Biochemist: The target is a YCII-related domain-containing protein from the Bacteroidota/Chlorobiota group: MKKYVLVLLKTGSVTNLGKTATDSLFAGHMTNINRLAENGKLVVAGPFFKNDKYRGIFILNATTIEEGKQLVETDPAIKANLLEAEMLLWYGSAALSETLEIHKRIEKKSH

The starting antibody Fv is: VH: QVQLVQSGAEVKKPGSSVKVSCKASGYTFSNSVIEWVRQAPGQGLEWMGIIIPSYDITDYNQRFKGRVTITADESTSTAYMELSSLRSEDTAVYYCARIPISDPGVLKLWGQGTLVTVSS VL: DIVMTQTPLSLSVTPGQPASISCRSSQSLLDDNGKNYLHWYLQKPGQSPQLLIYEASNRASGVPDRFSGSGSGTDFTLKISRVEAEDVGVYYCMQDGGDPPTFGQGTKLEIK

The predicted pose of the binder on its target:
């Protein structure tokens, strides 16, 4: 068992920026997800099916809430309060930290 | 209290460039979406693009094919729209608009508009 | 580009009477979450545009409740329950569901 930070992504309080600005900020959110995954800091990301309040989760390879906050503070959707991040310390399988390497192997076979 | 003040009217020749400024007062620029829209005389509105200065994000209407450049200077709370290779059909009033990235509510504020006339 | 078609293009209304403006888009503006990316603006004479209604039916801050929006998908309506003198101007619908955002031709509202 290993300690992780679970991030519950909730609908933030900022609405009505227009779809173009919102889409641009969420594109930055996706770029940030990919960057954290490449750096080994984000081990799981997934959206919820249609949910007005809860949008998705991250599982971060981090051991403190403060470390988790620093990892997501550059996420433009979180910074802009389009998403609100609630963080919890979470114990999970140590094998979760290997998920990125397994994904990379599967992805290479597809190409 | 919060206002957007645009630079004054300009007369330009075809093939030249124009740079319109949009200055915010009473508010910071660092947490804003800045949008540019134009209106040809007697015509409707046309979206040109946006900048989100704090996130270094720009997005443009492809019909301008790289003729438009939108920038911002956060230290002076001023956004700029530059349109190059001007043509007579670029004669229009150019508006900036601002949406603060803050608590809920629609607080889109518009500048007064800048008339750009392109003529020989 | 998504074409936005407004009707009528001109409207003359006696003060205190209702007014209705229609907007039709060439593609559906309804997303998977039930949001319609259709917005209404008013441009008063000599002024810059101002937002009235966002996402088809939500009034922008400070907009009187005599303004209402309805519709979904491709057909949308702006209604003014009692037209006042300050409502004079050109009304535009605008979509930002497609790239680029586009506006309707405008509907000029005048007082009889």
């Amino acid at each position: 068992m290993k300690k992780y930070v679970l991030v519950l992504l909730k609908t933030g309080s900022v609405t009505n920026l227009g779809k173009t600005a919102t889409d641009s900020l969420f594109a930055g959110h996706m770029t940030n997800i990919n960057r954290l995954a490449e750096n080994g800091k984000l081990v799981v990301a997934g959206p919820f099916f249609k949910n007005d309040k809860y949008r998705g989760i991250f599982i971060l390879n981090a051991t403190t809430i403060e470390e988790g906050k620093q990892l997501v503070e550059t996420d433009p959707a979180i910074k802009a309060n389009l998403l609100e991040a609630e963080m919890l310390l979470w114990y999970g399988s140590a094998a979760l930290s290997e998920t990125l390497e397994i994904h990379k192997r599967i992805e290479k076979k597809s190409h | 209290q919060v206002q957007l003040v645009q630079s004054g009217a300009e007369v330009k020749k075809p093939g030249s460039s124009v740079k319109v400024s949009c200055k915010a007062s009473g508010y910071t620029f660092s947490n804003s979406v800045i949008e540019w829209v134009r209106q040809a005389p007697g015509q409707g509105l046309e979206w040109m693009g946006i900048i989100i200065p704090s996130y270094d994000i720009t997005d443009y209407n492809q019909r301008f094919k790289g003729r438009v450049t939108i920038t911002a200077d956060e230290s002076t709370s001023t956004a700029y729209m530059e349109l190059s290779s001007l043509r007579s059909e670029d004669t229009a009033v150019y508006y900036c608009a601002r949406i603060p990235i803050s608590d809920p509510g629609v607080l889109k504020l518009w500048g007064q508009g800048t008339l750009v006339t392109v003529s020989s | 580009d998504i074409v936005m078609t407004q009707t009528p293009l001109s409207l003359s209304v006696t003060p205190g009477q209702p007014a209705s403006i229609s907007c039709r888009s060439s593609q559906s503006l309804l997303d998977d979450n039930g949001k319609n990316y259709l917005h209404w603006y008013l441009q008063k004479p000599g002024q810059s545009p101002q937002l009235l209604i966002y996402e088809a039916s939500n009034r922008a801050s400070g907009v009187p409740d005599r303004f209402s929006g309805s519709g979904s998908g491709t057909d949308f309506t702006l209604k003014i329950s009692r037209v006042e003198a300050e409502d004079v101007g050109v009304y535009y619908c605008m979509q930002d569901g497609g790239d680029p955002p586009t506006f309707g031709q405008g509907t000029k509202l005048e007082i009889k």

Structural biologist: Every structure and binding outcome here is a computational prediction, not a measurement.

Biochemist: Numbering each chain sequentially, what happens in the first round, with VH Y55F + VH I99H + VL D96P?

Structural biologist: It is a poorer predicted binder than the start. Originally, VH Y55 lies against target L25, P76, K79 and A80 and hydrogen-bonds to the A80 backbone. VH I99 meets target L17, and VL D96 bonds to the target's K19 backbone. Phenylalanine and proline lack those polar side-chain groups, which may matter, but the variant cannot be placed reliably.

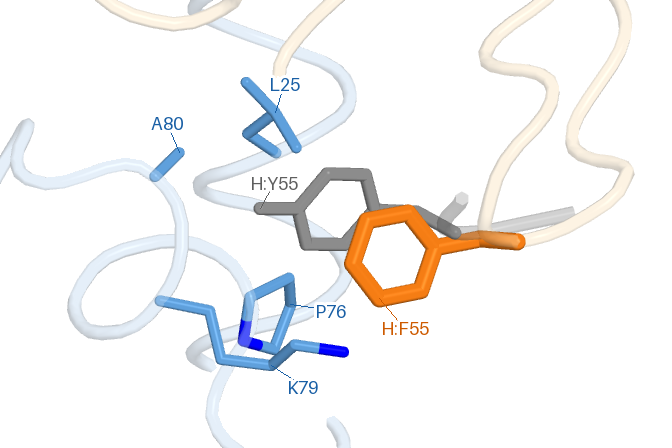
VH Y55F overlaid on the earlier pose near target L25, P76, K79 and A80, with the old side chain gray, the new orange and the target blue. Throughout, dashed lines are the polar contacts of just the one model drawn; the discussion ignores those that don't recur across predictions.

Biochemist: What about VH I101V + VL D96P?

Structural biologist: Also a poorer predicted binder, with no dependable pose. VH I101 rests on target L17 and A80, and the shorter valine may not reach both.

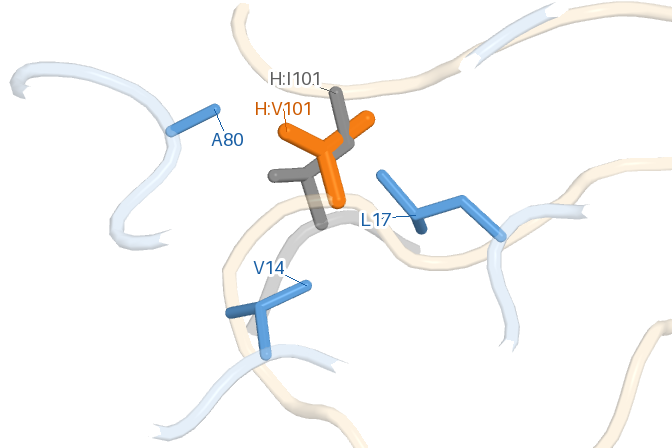
VH I101V overlaid on the earlier pose, with target V14, L17 and A80.

Biochemist: And VH S102K + VL D96P?

Structural biologist: Again a poorer predicted binder, its placement uncertain. VH S102 only grazes target V14. All three rounds share VL D96P, so I suspect the rigid proline beside target K19, though it never appears alone.

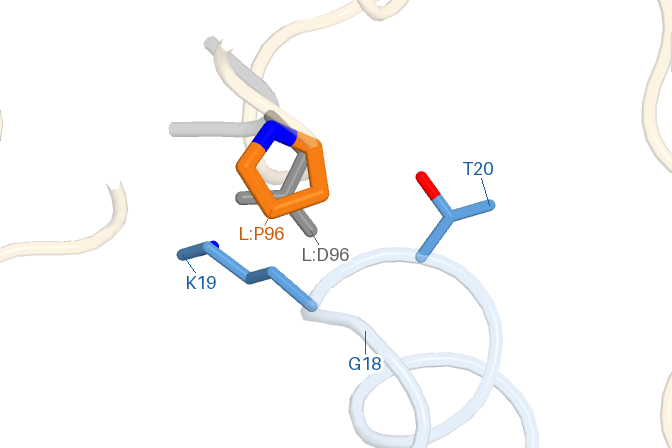
VL D96P overlaid on the earlier pose, with target G18, K19 and T20.

Biochemist: How does VH D59Q + VH I101L + VL Y54S fare?

Structural biologist: It makes a poorer predicted binder. VH D59 normally touches target T20, VH I101 target L17 and A80, and framework VL Y54 target N16. Serine removes a broad ring and leucine branches differently, so packing may suffer, but the new contacts are unresolved.

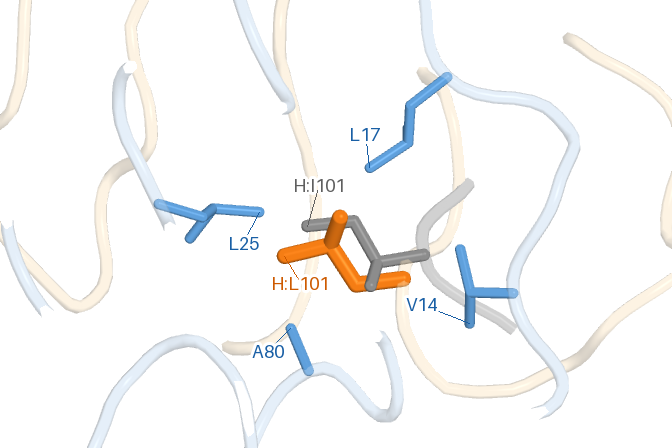
VH I101L with target V14, L17, L25 and A80.

Biochemist: What does VH Y55L + VH I57L do?

Structural biologist: This CDR-H2 pair gives a poorer predicted binder, without a trustworthy pose. Both original residues cover target L25, and VH I57 also meets target S24. The leucines stay hydrophobic, so altered shape or the missing tyrosine hydroxyl may be responsible.

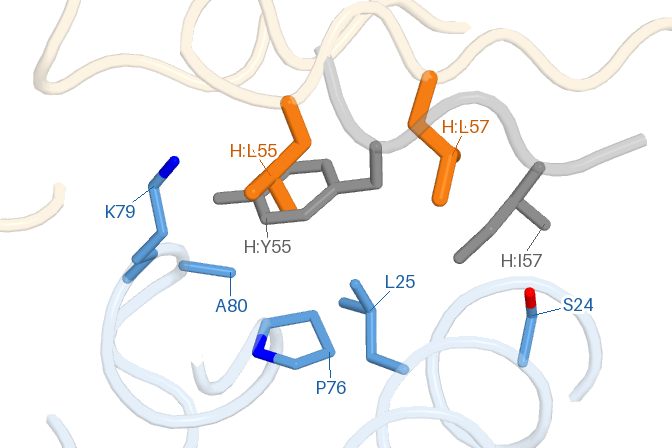
VH Y55L + VH I57L with target S24, L25, P76, K79 and A80.

Biochemist: And VH V33G + VH Y55L + VH I101W?

Structural biologist: It is a poorer predicted binder, so the start remains the best design so far. Glycine removes the side chain facing target A21, while tryptophan could crowd target L17 and A80. With no settled structure, that is conjecture.

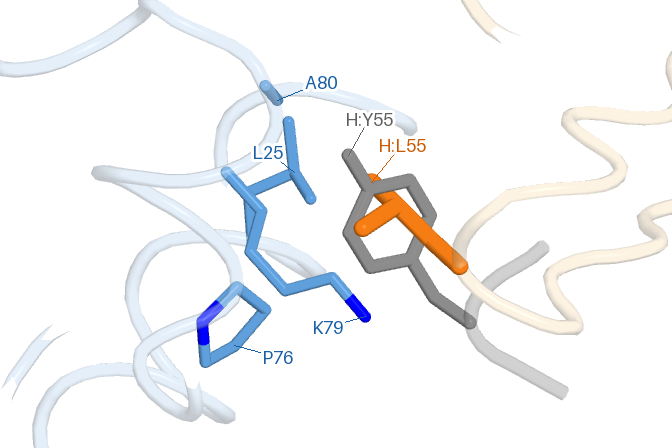
VH Y55L with target L25, P76, K79 and A80.

Biochemist: What comes of VH P104V + VL D32W + VL Y37R?

Structural biologist: A far better predicted binder, and all three substitutions carry forward. In CDR-L1, VL Y37 leans on target K19, whereas the arginine hydrogen-bonds to the backbone of target T15, N16 and L17. Its several donors suit a loop with exposed carbonyls. VL W32 reaches target R55 where the aspartate has no steady partner, and VH V104 gives up the proline's contact with target S13.

The pose also shifts. New hydrogen bonds link the VH P100 backbone to target N16, VL N33 to target R55, and VL K35 to target T15. VH I99 leaves target L17, and VL D96 loses its original contacts with target K19. The arginine is a plausible contributor, but this round cannot separate the three.

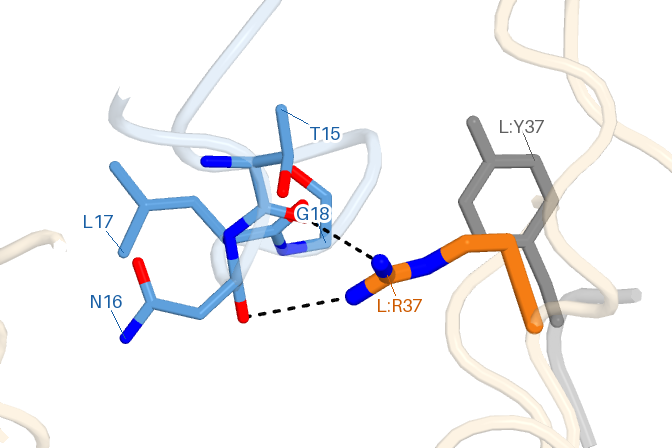
VL Y37R with target T15, N16, L17 and G18, the old binder overlaid on the new pose.

Biochemist: From there, what about VH Y55W + VL P101K?

Structural biologist: That is a far poorer predicted binder, with no reliable placement. Tryptophan may fit badly where the tyrosine bonds to target A80. VL P101 only brushes target T20, but it could be holding CDR-L3 in shape.

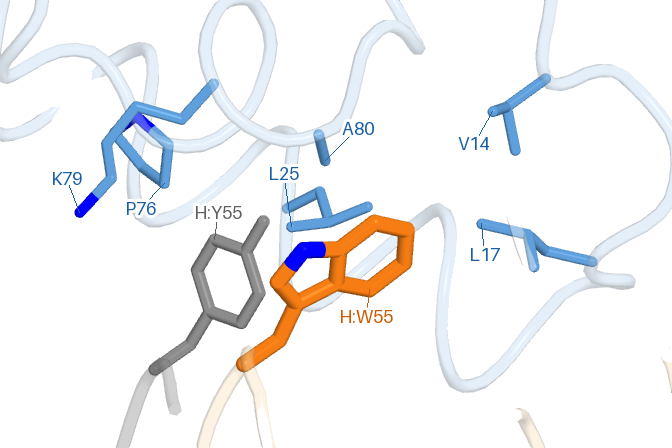
VH Y55W with target L25, P76, K79 and A80 among its neighbours.

Biochemist: And VH D103H + VL N33L?

Structural biologist: It is a comparable predicted binder, and neither substitution is kept. VH H103 retains the contact with target S13, and its backbone bonds to target T15. VL L33 trades the hydrogen bond to target R55 for packing against T15. Elsewhere, the VH S102 backbone bonds to target N16 and VL W32 meets target T22, while VL K35 loses its bond to target T15. Gains and losses seem to cancel.

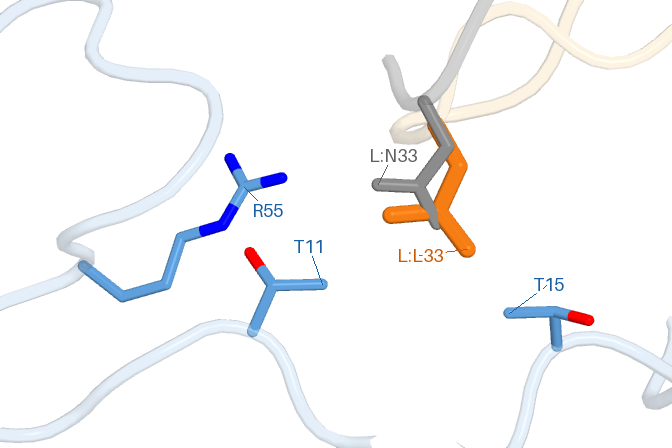
VL N33L with target T11, T15 and R55.

Biochemist: How about VH D59L + VL R37Y + VL D96T?

Structural biologist: The result is a far poorer predicted binder whose pose is unclear. Tyrosine cannot reproduce the arginine's bonds to three loop residues. The other substitutions may count too: VH D59 touches target T20, and VL D96 now sits against target G18, bonding backbone to backbone with K19.

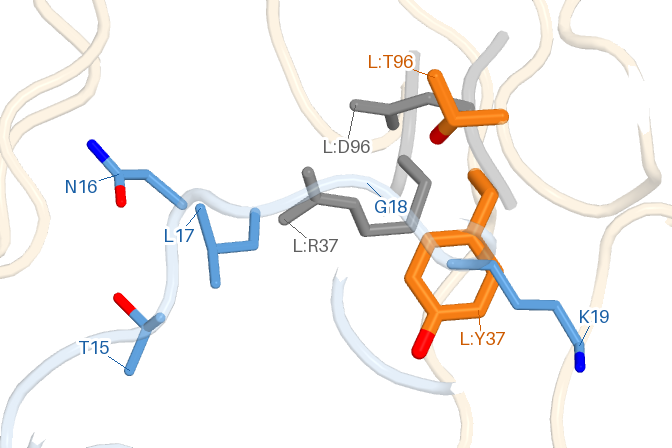
VL R37Y + VL D96T with target T15, N16, L17, G18 and K19.

Biochemist: And VH S102T + VL R37F?

Structural biologist: Another far poorer predicted binder that cannot be placed with confidence. VH S102 only skims target V14 and N16, whereas phenylalanine removes every side-chain donor at VL 37. Together with the previous round, this suggests the arginine matters.

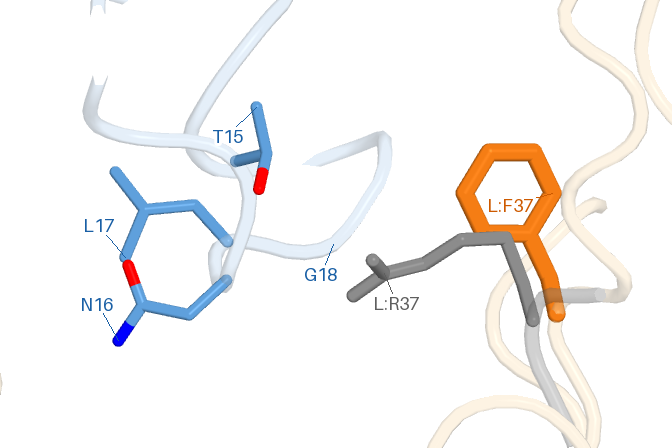
VL R37F overlaid on the earlier pose, with target T15, N16, L17 and G18.

Biochemist: What happens with VH I57R + VL N33L + VL G98Q?

Structural biologist: It is a poorer predicted binder. VH R57 hydrogen-bonds to target S24 but loses the isoleucine's packing against target L25. VL L33 again swaps target R55 for T15, and VL Q98, like the glycine, hardly engages. VL D99 gains contact with target T20 but sits near target D23. Lost hydrophobic contact and repulsion between those aspartates could both contribute.

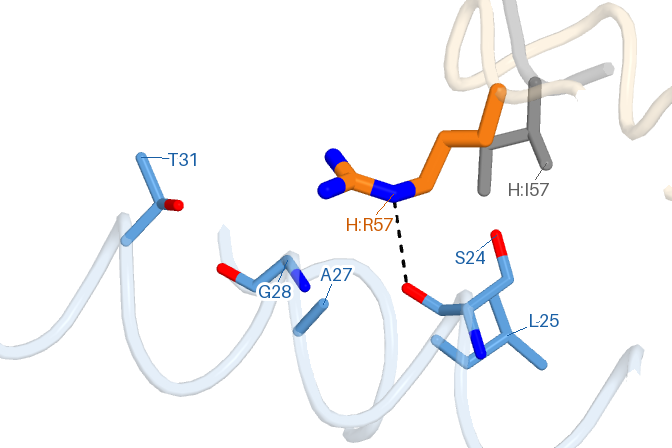
VH I57R with target S24, L25, A27, G28 and T31.

Biochemist: And VH I50L + VL W32D?

Structural biologist: This better predicted binder becomes the best design so far. VH L50 covers target T20 and A21 as the isoleucine does, while restoring VL D32 drops the contact with target R55. VH D59 gains a hydrogen bond to target S24, and VL D99 meets target T20. Meanwhile VH I52 loses target A21, and VL N33 its bond to target R55. The helix may sit more comfortably, though the contacts give no clear explanation.

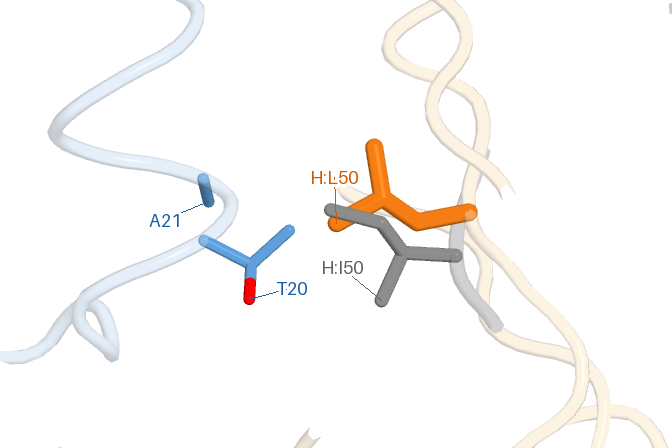
VH I50L with target T20 and A21.

Biochemist: What does VH Y55V + VH D59R give?

Structural biologist: A better predicted binder, and both substitutions stay. VH V55 keeps target P76 and K79 but gives up packing with L25 and A80, along with the tyrosine's bonds to the K79 and A80 backbone. VH R59 still touches target T20, without the bond to S24, and VH I57 now reaches target P76. The smaller valine may let CDR-H2 settle closer, or arginine may suit nearby acidic target D23; neither idea is isolated.

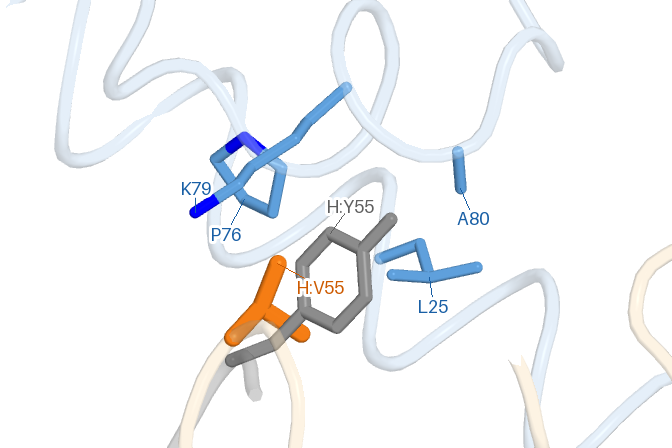
VH Y55V with target L25, P76, K79 and A80.

Biochemist: How does VH V33A + VH I52Y + VL P100F fare?

Structural biologist: It is a far poorer predicted binder, lacking a credible pose. In the best design so far, VH I52 sits against target A21 and L25, where tyrosine may be too bulky. VH V33 lightly touches target L17 and A21, and VL P100 target T20, but either could support its own loop.

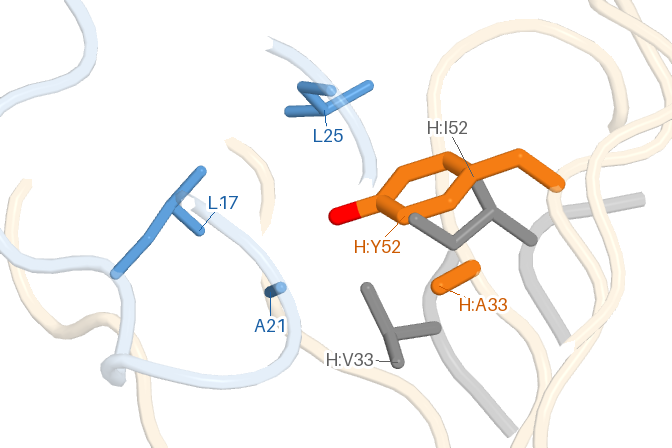
VH I52Y + VH V33A with target L17, A21 and L25.

Biochemist: And VH I57Q + VL G97E?

Structural biologist: That pair yields a far poorer predicted binder. VH Q57 hydrogen-bonds to target S24 but loses L25 and P76, echoing the arginine there. VL E97, like the glycine, only grazes target K19. VH R59 gains contact with target D23 and S24, while VL D99 loses a hydrogen bond to target T20. A polar bond seems a poor exchange for the isoleucine's packing, though replacing the glycine may also cost.

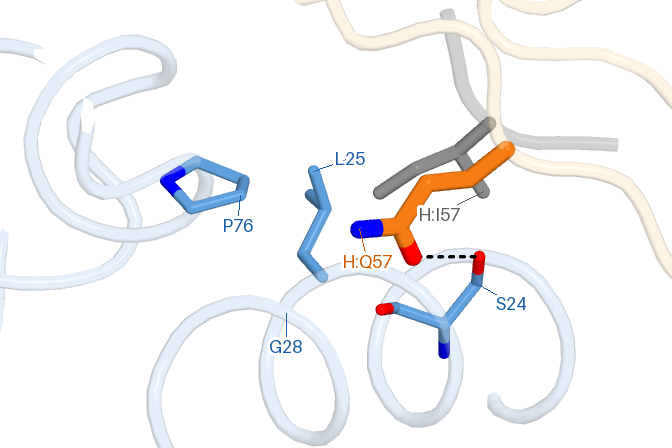
VH I57Q with target S24, L25, G28 and P76.

Biochemist: Which design is best overall?

Structural biologist: The one carrying VH I50L + VH Y55V + VH D59R + VH P104V + VL Y37R. It is a far better predicted binder than the start, with moderate confidence in its modelled interface: VH: QVQLVQSGAEVKKPGSSVKVSCKASGYTFSNSVIEWVRQAPGQGLEWMGLIIPSVDITRYNQRFKGRVTITADESTSTAYMELSSLRSEDTAVYYCARIPISDVGVLKLWGQGTLVTVSS VL: DIVMTQTPLSLSVTPGQPASISCRSSQSLLDDNGKNRLHWYLQKPGQSPQLLIYEASNRASGVPDRFSGSGSGTDFTLKISRVEAEDVGVYYCMQDGGDPPTFGQGTKLEIK

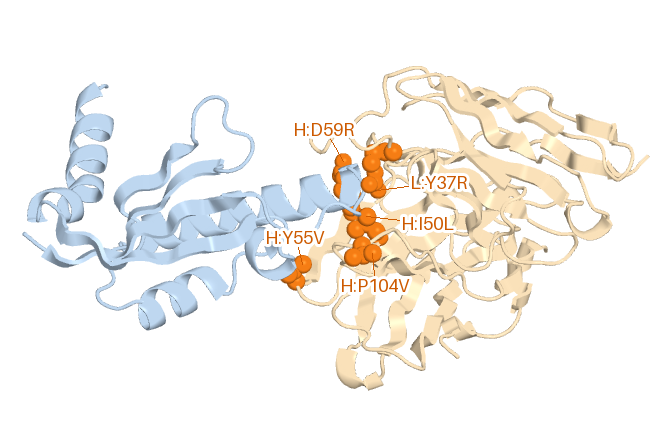
The final complex, with the target pale blue, the binder pale orange and side chains that differ from the start as orange spheres.

Biochemist: What does this target want from a binder?

Structural biologist: The predictions favor hydrogen bonding along the target's S13 to G18 loop, especially from arginine at VL 37, supported by VL K35 and the backbones of VH P100 and VH S102. Next to that, VL D96 and VL D99 bond to target K19 and T20.

On the helices, they favor medium-sized aliphatic side chains: VH L50, I52, V55 and I57 cover target T20, A21, L25, P76 and K79, while VH I101 bridges target V14, L17 and A80. Contact with target R55 and the tyrosine's bonds at VH 55 appear dispensable.

They disfavor designs with aromatics at VL 37, proline at VL 96, polar residues at VH 57, or large rings at VH 52 and VH 101. Because the substitutions always come in groups, each preference remains an inference.